A phenylalanine on a β-strand offers its aromatic ring to any binder approaching this site on an acyl-CoA thioesterase from Apibacter. Nearby lie a short helix and loops bearing polar side chains. The binder is an 89-residue helical miniprotein. Every structure and binding effect here is computed, and none has been measured.

Target sequence: MLYQAKRWVRPEDLNPHNTLFAGRLLDWVNEQIGIATVVHLKNNKFAARNISNINFLSPARSGEVIEIGVEMINMGKSSITFKAEVFNYSTQKKMLTIDKIIMVCLDDGGNPIPHGLIF

Starting binder: SEAERERERREALAYMADVLLADLSDLPFSPEVKESIKEAMYAFAKKHVPALVEWIRRNRSDADYERFAGRLEAAETYEELREAVRELR

The two are predicted to dock like this:
Amino acid sequence: MLYQAKRWVRPEDLNPHNTLFAGRLLDWVNEQIGIATVVHLKNNKFAARNISNINFLSPARSGEVIEIGVEMINMGKSSITFKAEVFNYSTQKKMLTIDKIIMVCLDDGGNPIPHGLIF
Amino acid sequence: SEAERERERREALAYMADVLLADLSDLPFSPEVKESIKEAMYAFAKKHVPALVEWIRRNRSDADYERFAGRLEAAETYEELREAVRELR
Repeated sequence: MLYQAKRWVRPEDLNPHNTLFAGRLLDWVNEQIGIATVVHLKNNKFAARNISNINFLSPARSGEVIEIGVEMINMGKSSITFKAEVFNYSTQKKMLTIDKIIMVCLDDGGNPIPHGLIF
Repeated sequence: SEAERERERREALAYMADVLLADLSDLPFSPEVKESIKEAMYAFAKKHVPALVEWIRRNRSDADYERFAGRLEAAETYEELREAVRELR
């Protein structure tokens, strides 16, 4: 399954050198992964256990449109694994890739529990 | 043109520095995830070190070159590379 969102890069999102602040970009990617996770889980207690092979590639500037794509690539008993890609439509370049994000469903004590994917 | 290629090189180095120097303290990530992000920032920035050292040689003083070139090339951690780039900037 593929989950996509588009965003305009606004002046408030920029570092002093007029590129999208890397922290803001990562926050948006995290949000999209969270949304993708919630679509599949019956509860909202989850956390990123591991993120691997993050590749920073190219910038975005004010007024440019980017697309944050998140795809489920595996599912365990208590986990869902995603990959992510951010594309800049204005430059036609990839901005960021993430090979693996492992999201884990948690109980109130922070322990992994089966995510119980059902209807 | 050569002027366009030089601008592109300078912009790539500026972007690398902006990524490496980004402040992560306010982001809602666990310490473990923040360490993974730092490793990625380091790996990205490290790829640019040869180009950065050449840029310093061409565009900064001989004193800056002697101060930073070896330091940038020898950096083995996110912290070492980040501090060198921060001071250079």

At the outset, the binder's Val19, Ala40, Met41 and Phe44 gather around that ring, the target's Phe56. Each candidate carries edits to the baseline, the best binder so far, and is judged against it.

Phe44Arg, in the binder's second helix, is predicted to be severely damaging. Phe44 rests against the target's Phe56, whereas arginine hydrogen-bonds to that residue's backbone, and the binder's Ala40 also loses touch with it. A polar bond seems a poor substitute for ring-to-ring packing.

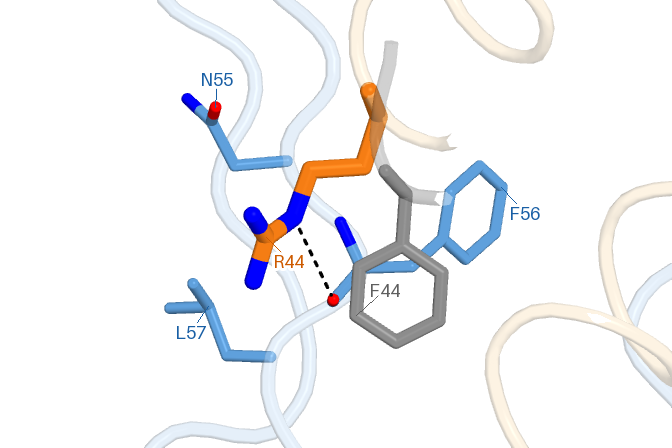
Phe44Arg beside target Phe56 and Leu57, with the old side chain gray, the new one orange and target residues blue. Dashes in these pictures mark polar contacts in a single prediction; the text counts only contacts that most of the models share.

Asp18Gly, in the first helix, is predicted to weaken binding. The aspartate hydrogen-bonds to Asn15 and His17 in a target loop, which glycine scarcely reaches. Glycine's flexibility may also unsettle the helix.

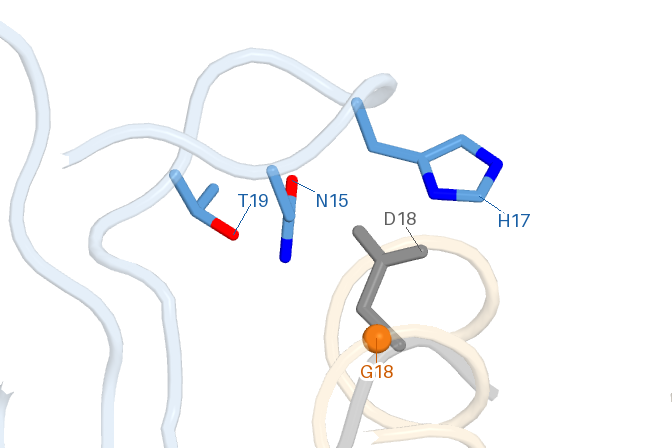
Asp18Gly near target Asn15, His17 and Thr19.

With Leu27Tyr, in the loop after that helix, the binder is less likely to bind, by the model. Leucine touches the target's Gly23; tyrosine hydrogen-bonds to its backbone and extends to Leu26 and Asp27. However, the binder's Phe29 and Ile37 lose the target's Leu26, so the new contacts may come at their expense.

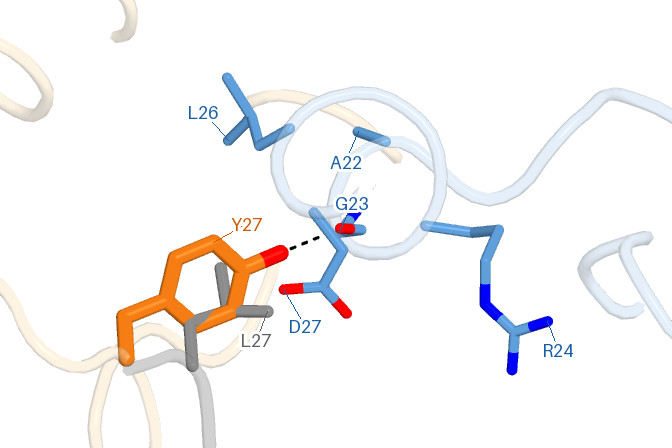
Leu27Tyr near target Gly23, Leu26 and Asp27.

Glu11Asp with Tyr15Phe, both in the first helix, is predicted to be advantageous. The shorter acid forms a salt bridge with the target's Arg61, which glutamate only grazed. Phe15 gives up tyrosine's hydrogen bond to the backbone of target Ser58 but lies along the whole stretch from Phe56 to Pro59. Either edit could be responsible, and both enter the baseline.

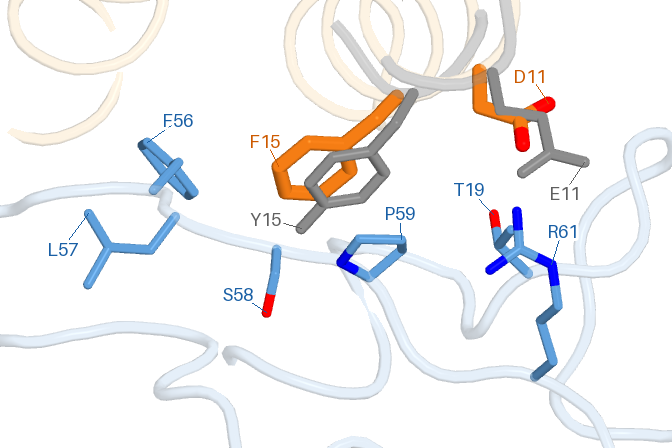
Glu11Asp and Tyr15Phe with target Arg61 and Phe56 through Pro59.

Ser36Lys, in the second helix, is predicted to be tolerated. Serine has little contact in this baseline, while lysine leans on the target's Ile51, presumably through its hydrocarbon stem. That brings no clear benefit, and serine stays.

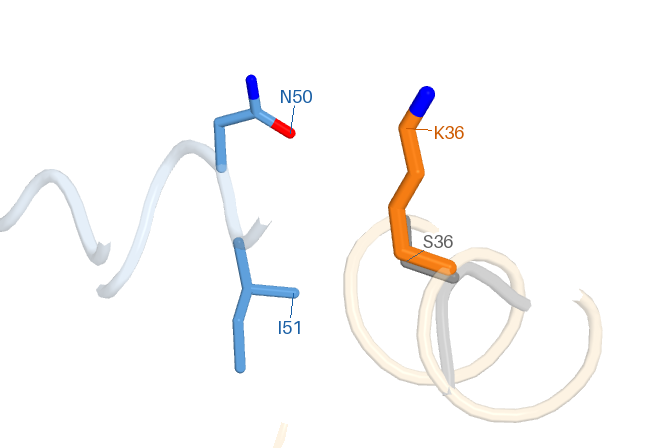
Ser36Lys beside target Asn50 and Ile51.

Leu27Phe gives a predicted loss. Leucine now touches the target's Leu26 and Asp27, but the ring keeps only Leu26, and the binder's Arg89 parts from target His17. The ring may sit awkwardly in this setting.

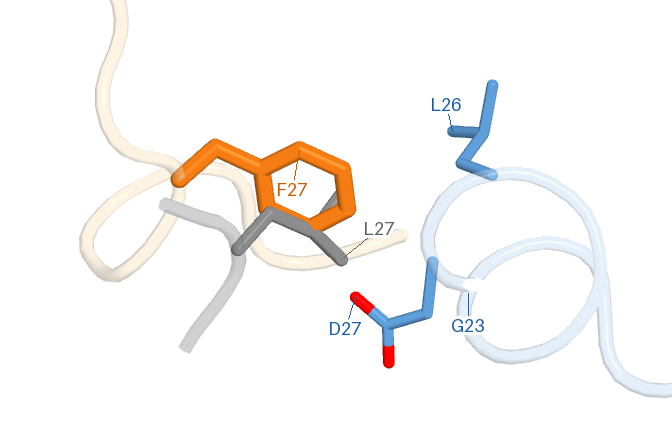
Leu27Phe near target Gly23, Leu26 and Asp27.

Phe15Trp together with Asp23Ile is predicted to weaken binding. Tryptophan retains the target's Ser58 and Pro59 but loses Phe56 and Leu57. Binder position 23, in the loop, makes no lasting contact either way. The larger ring may fit less well, though an effect on the loop cannot be excluded.

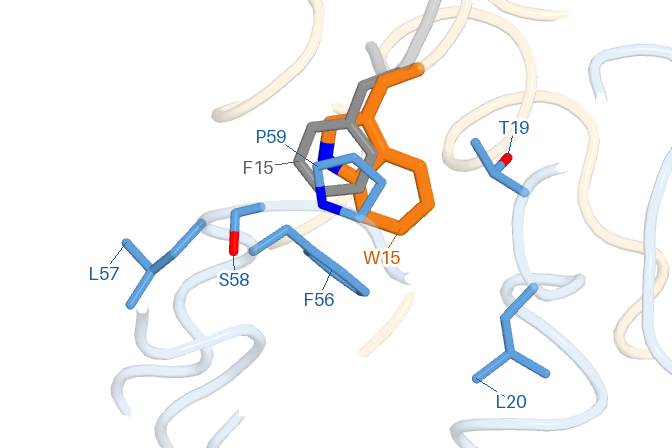
Phe15Trp near target Phe56, Leu57, Ser58 and Pro59.

For Ala22Asn, also in the binder's loop, the predicted loss is large. Alanine meets the target's own Ala22, and asparagine adds Phe21, while the binder's Asp18 loses its packing against target Asn15 and its hydrogen bond to Thr19. An amide with no hydrogen-bond partner on the target may be costly against these nonpolar residues.

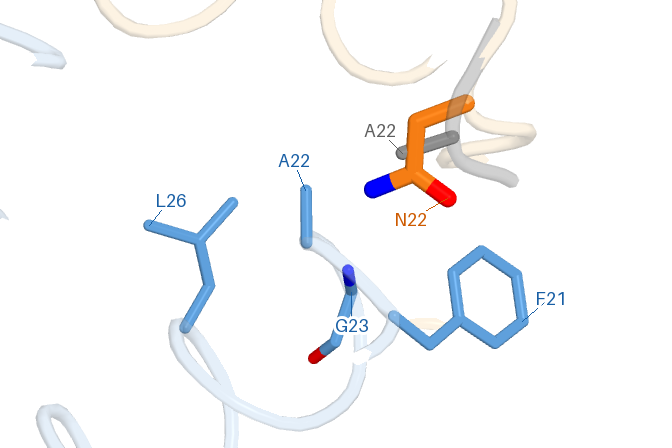
Ala22Asn beside target Phe21, Ala22 and Gly23.

Ala12Leu, in the first helix, is predicted to strengthen binding. Alanine has no steady partner, and leucine only brushes the target's Leu57, Ser58 and Pro59. Elsewhere, binder Asp11 reaches target Thr19, binder Arg7 comes against the like-charged Arg61, and binder Phe15 leaves Phe56 and Leu57. The helix may settle differently, but these contacts offer no clear explanation. Leu12 joins the baseline.

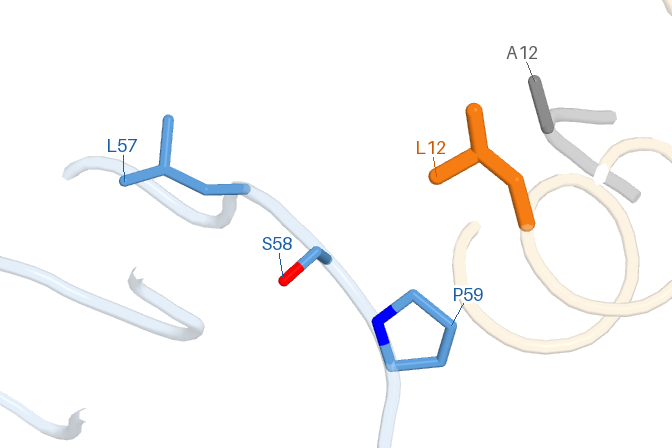
Ala12Leu near target Leu57, Ser58 and Pro59.

Arg7His with Ala14Gly, both in the first helix, is predicted to be highly damaging. Histidine largely withdraws from the target's Arg61, and glycine gives up alanine's contact with His17. The binder's Phe15 also loses target Leu25. Any relief of charge repulsion seems outweighed, though the two edits cannot be separated here.

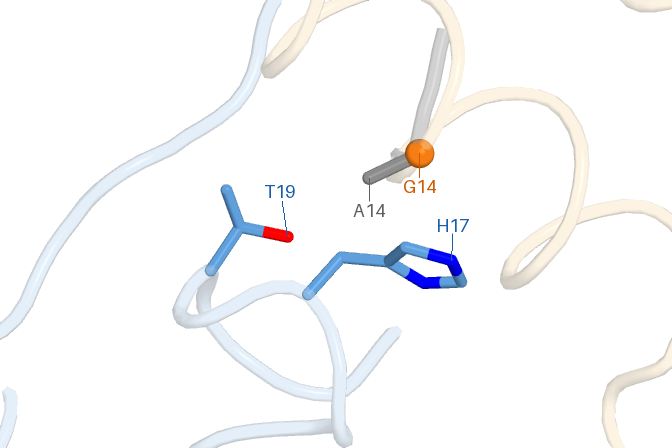
Ala14Gly near target His17 and Thr19.

A candidate bearing Asp11Phe and Asp18Ser is far less likely to bind, by the model. Phe11 still touches the target's Thr19 and Arg61 but cannot form the salt bridge. Ser18 preserves the hydrogen bonds to target Asn15 and the Ala22 backbone, yet loses the packing against Phe21 and Ala22. Removing both acids may cost charge pairing and snug fit together.

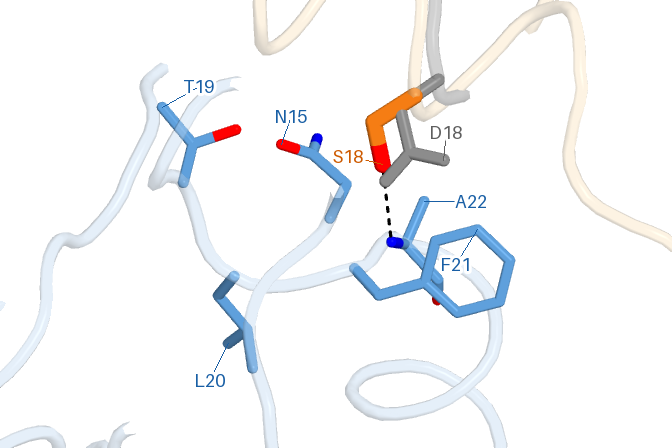
Ala22 and Phe21 of the target, with its Asn15, beside the edit Asp18Ser.

Ala22Thr combined with Leu27Phe yields a predicted gain. Threonine stays lightly against the target's Ala22 and Gly23 and edges toward Leu26. Where leucine only skimmed target Asp27, the ring now covers Gly23, Leu26 and Asp27, and binder Ser36 recovers a hydrogen bond to the backbone of target Ile51. Since Leu27Phe alone was unfavorable earlier, its effect may depend on Thr22 or Leu12, or the gain may be threonine's. Both edits are carried forward.

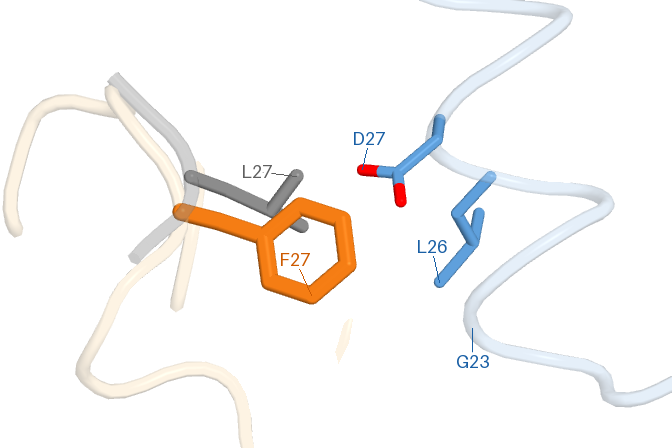
Leu27Phe with target Gly23, Leu26 and Asp27.

Ser36Lys with Arg58Lys leaves predicted binding about the same. Lys36 trades serine's backbone hydrogen bond for packing against the target's Ile51, while binder position 58, far along the second helix, has no steady target contact. Neither is kept.

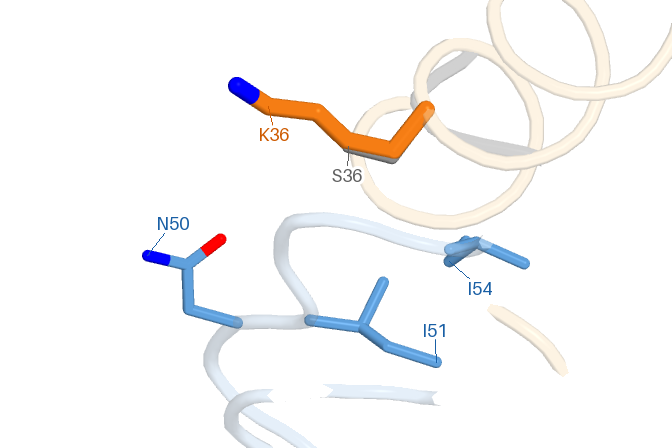
Ser36Lys near target Asn50, Ile51 and Ile54.

Leu24Ala with Phe27Tyr is predicted to weaken binding sharply. Alanine abandons leucine's faint contact with the target's Leu26. Tyrosine hydrogen-bonds to target Asp27 and the Gly23 backbone but packs only against Leu26. Hydrogen bonds from this position again accompany a loss, although removing Leu24 could also loosen the binder's loop.

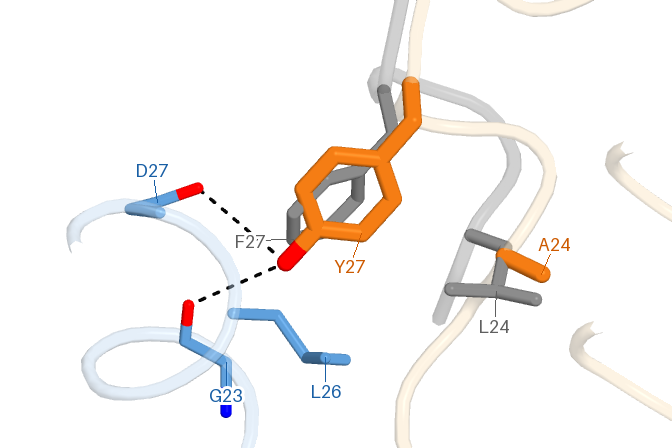
Leu24Ala and Phe27Tyr near target Gly23, Leu26 and Asp27.

Ala14Gly paired with Ala84Val is predicted to be tolerated. Glycine again loses most of the contact with the target's His17, and binder position 84, in the fourth helix, lies off the interface. This points toward Arg7His, or the combination, as the cause of the earlier large loss, though the baseline has changed since. Both alanines remain.

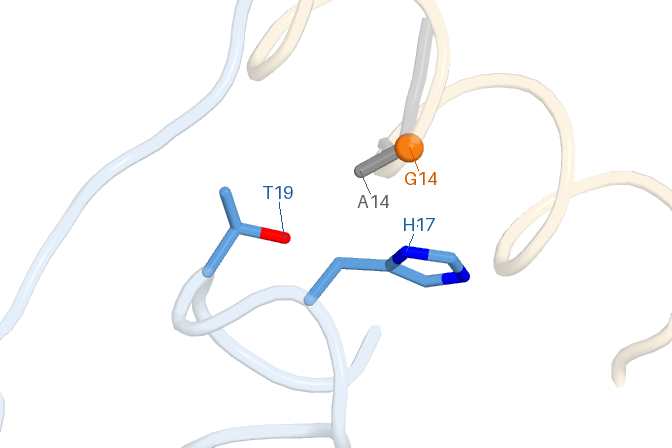
Ala14Gly beside target His17 and Thr19.

Ser36Lys alone makes no appreciable predicted difference to this baseline and is not adopted. The hydrogen bond to the backbone of target Ile51 gives way to side-chain packing, apparently an even exchange.

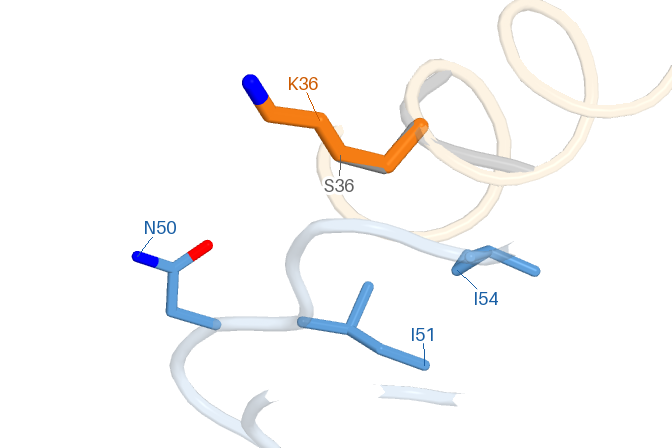
Ser36Lys with target Asn50, Ile51 and Ile54.

Ser36Lys with Glu73Leu is neutral in the model. Lysine makes the same exchange at the target's Ile51, and neither residue at binder position 73, in the third helix, holds a target contact. The baseline stands.

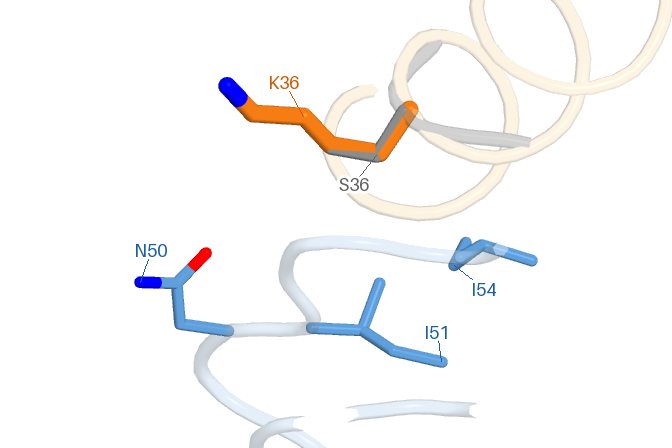
Ser36Lys facing target Asn50, Ile51 and Ile54.

Ser1Gly with Ala40Gly is predicted to be tolerated. The binder's first residue has no steady partner, and Gly40 mostly relinquishes alanine's contact with the target's Ile54 and Phe56. That methyl group appears dispensable, perhaps because larger neighbors cover the same patch. Neither edit is retained.

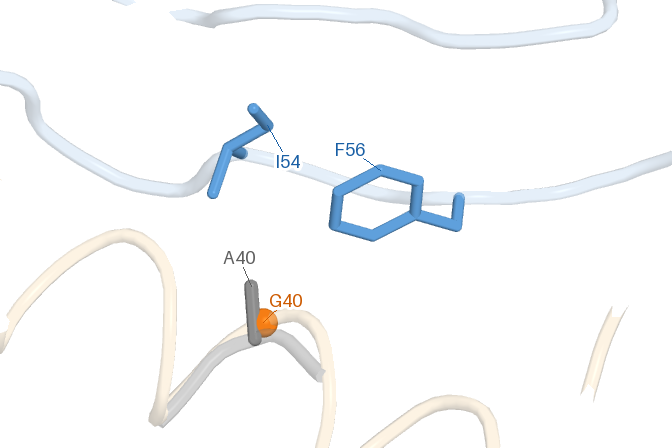
Ala40Gly near target Ile54 and Phe56.

The best design overall carries Glu11Asp, Ala12Leu, Tyr15Phe, Ala22Thr and Leu27Phe. By the model it is far more likely to bind than the starting binder, and its interface is predicted with confidence.

Final binder: SEAERERERRDLLAFMADVLLTDLSDFPFSPEVKESIKEAMYAFAKKHVPALVEWIRRNRSDADYERFAGRLEAAETYEELREAVRELR

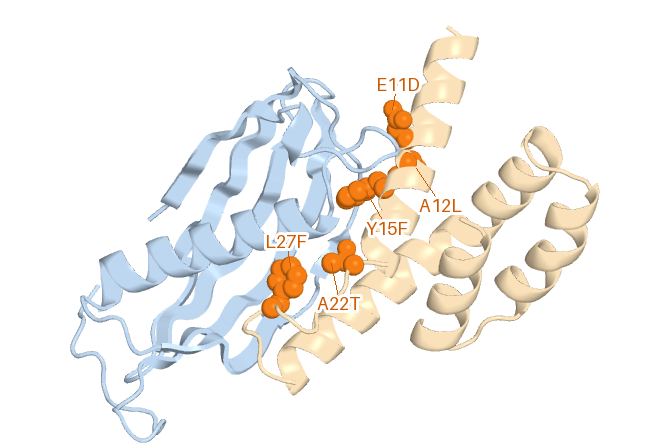
The final complex, with the target pale blue, the binder pale orange and side chains that differ from the start as orange spheres.

The predictions favor a nonpolar cover for the target's Phe56, supplied by binder Val19, Met41 and Phe44, with Val33 and Ile37 continuing across target Ile51 and Ile54. Along the first helix, they favor Asp18 for hydrogen bonding to target Asn15, and Leu12 near target Pro59. The preferred combination also has Asp11 paired with target Arg61, Phe15 against target Leu25, Ser58 and Pro59, and Arg7 retained despite its charge. In the binder's loop, Thr22 and Phe27 are favored as a pair, with the ring over target Gly23, Leu26 and Asp27.

Binder position 36 accepts serine or lysine, and positions 14 and 40 appear to accept glycine. The predictions argue against arginine at 44, glycine at 18, asparagine at 22 and tyrosine at 27, and less certainly against tryptophan at 15. On this surface, a new hydrogen bond seems a poor bargain when it displaces nonpolar packing.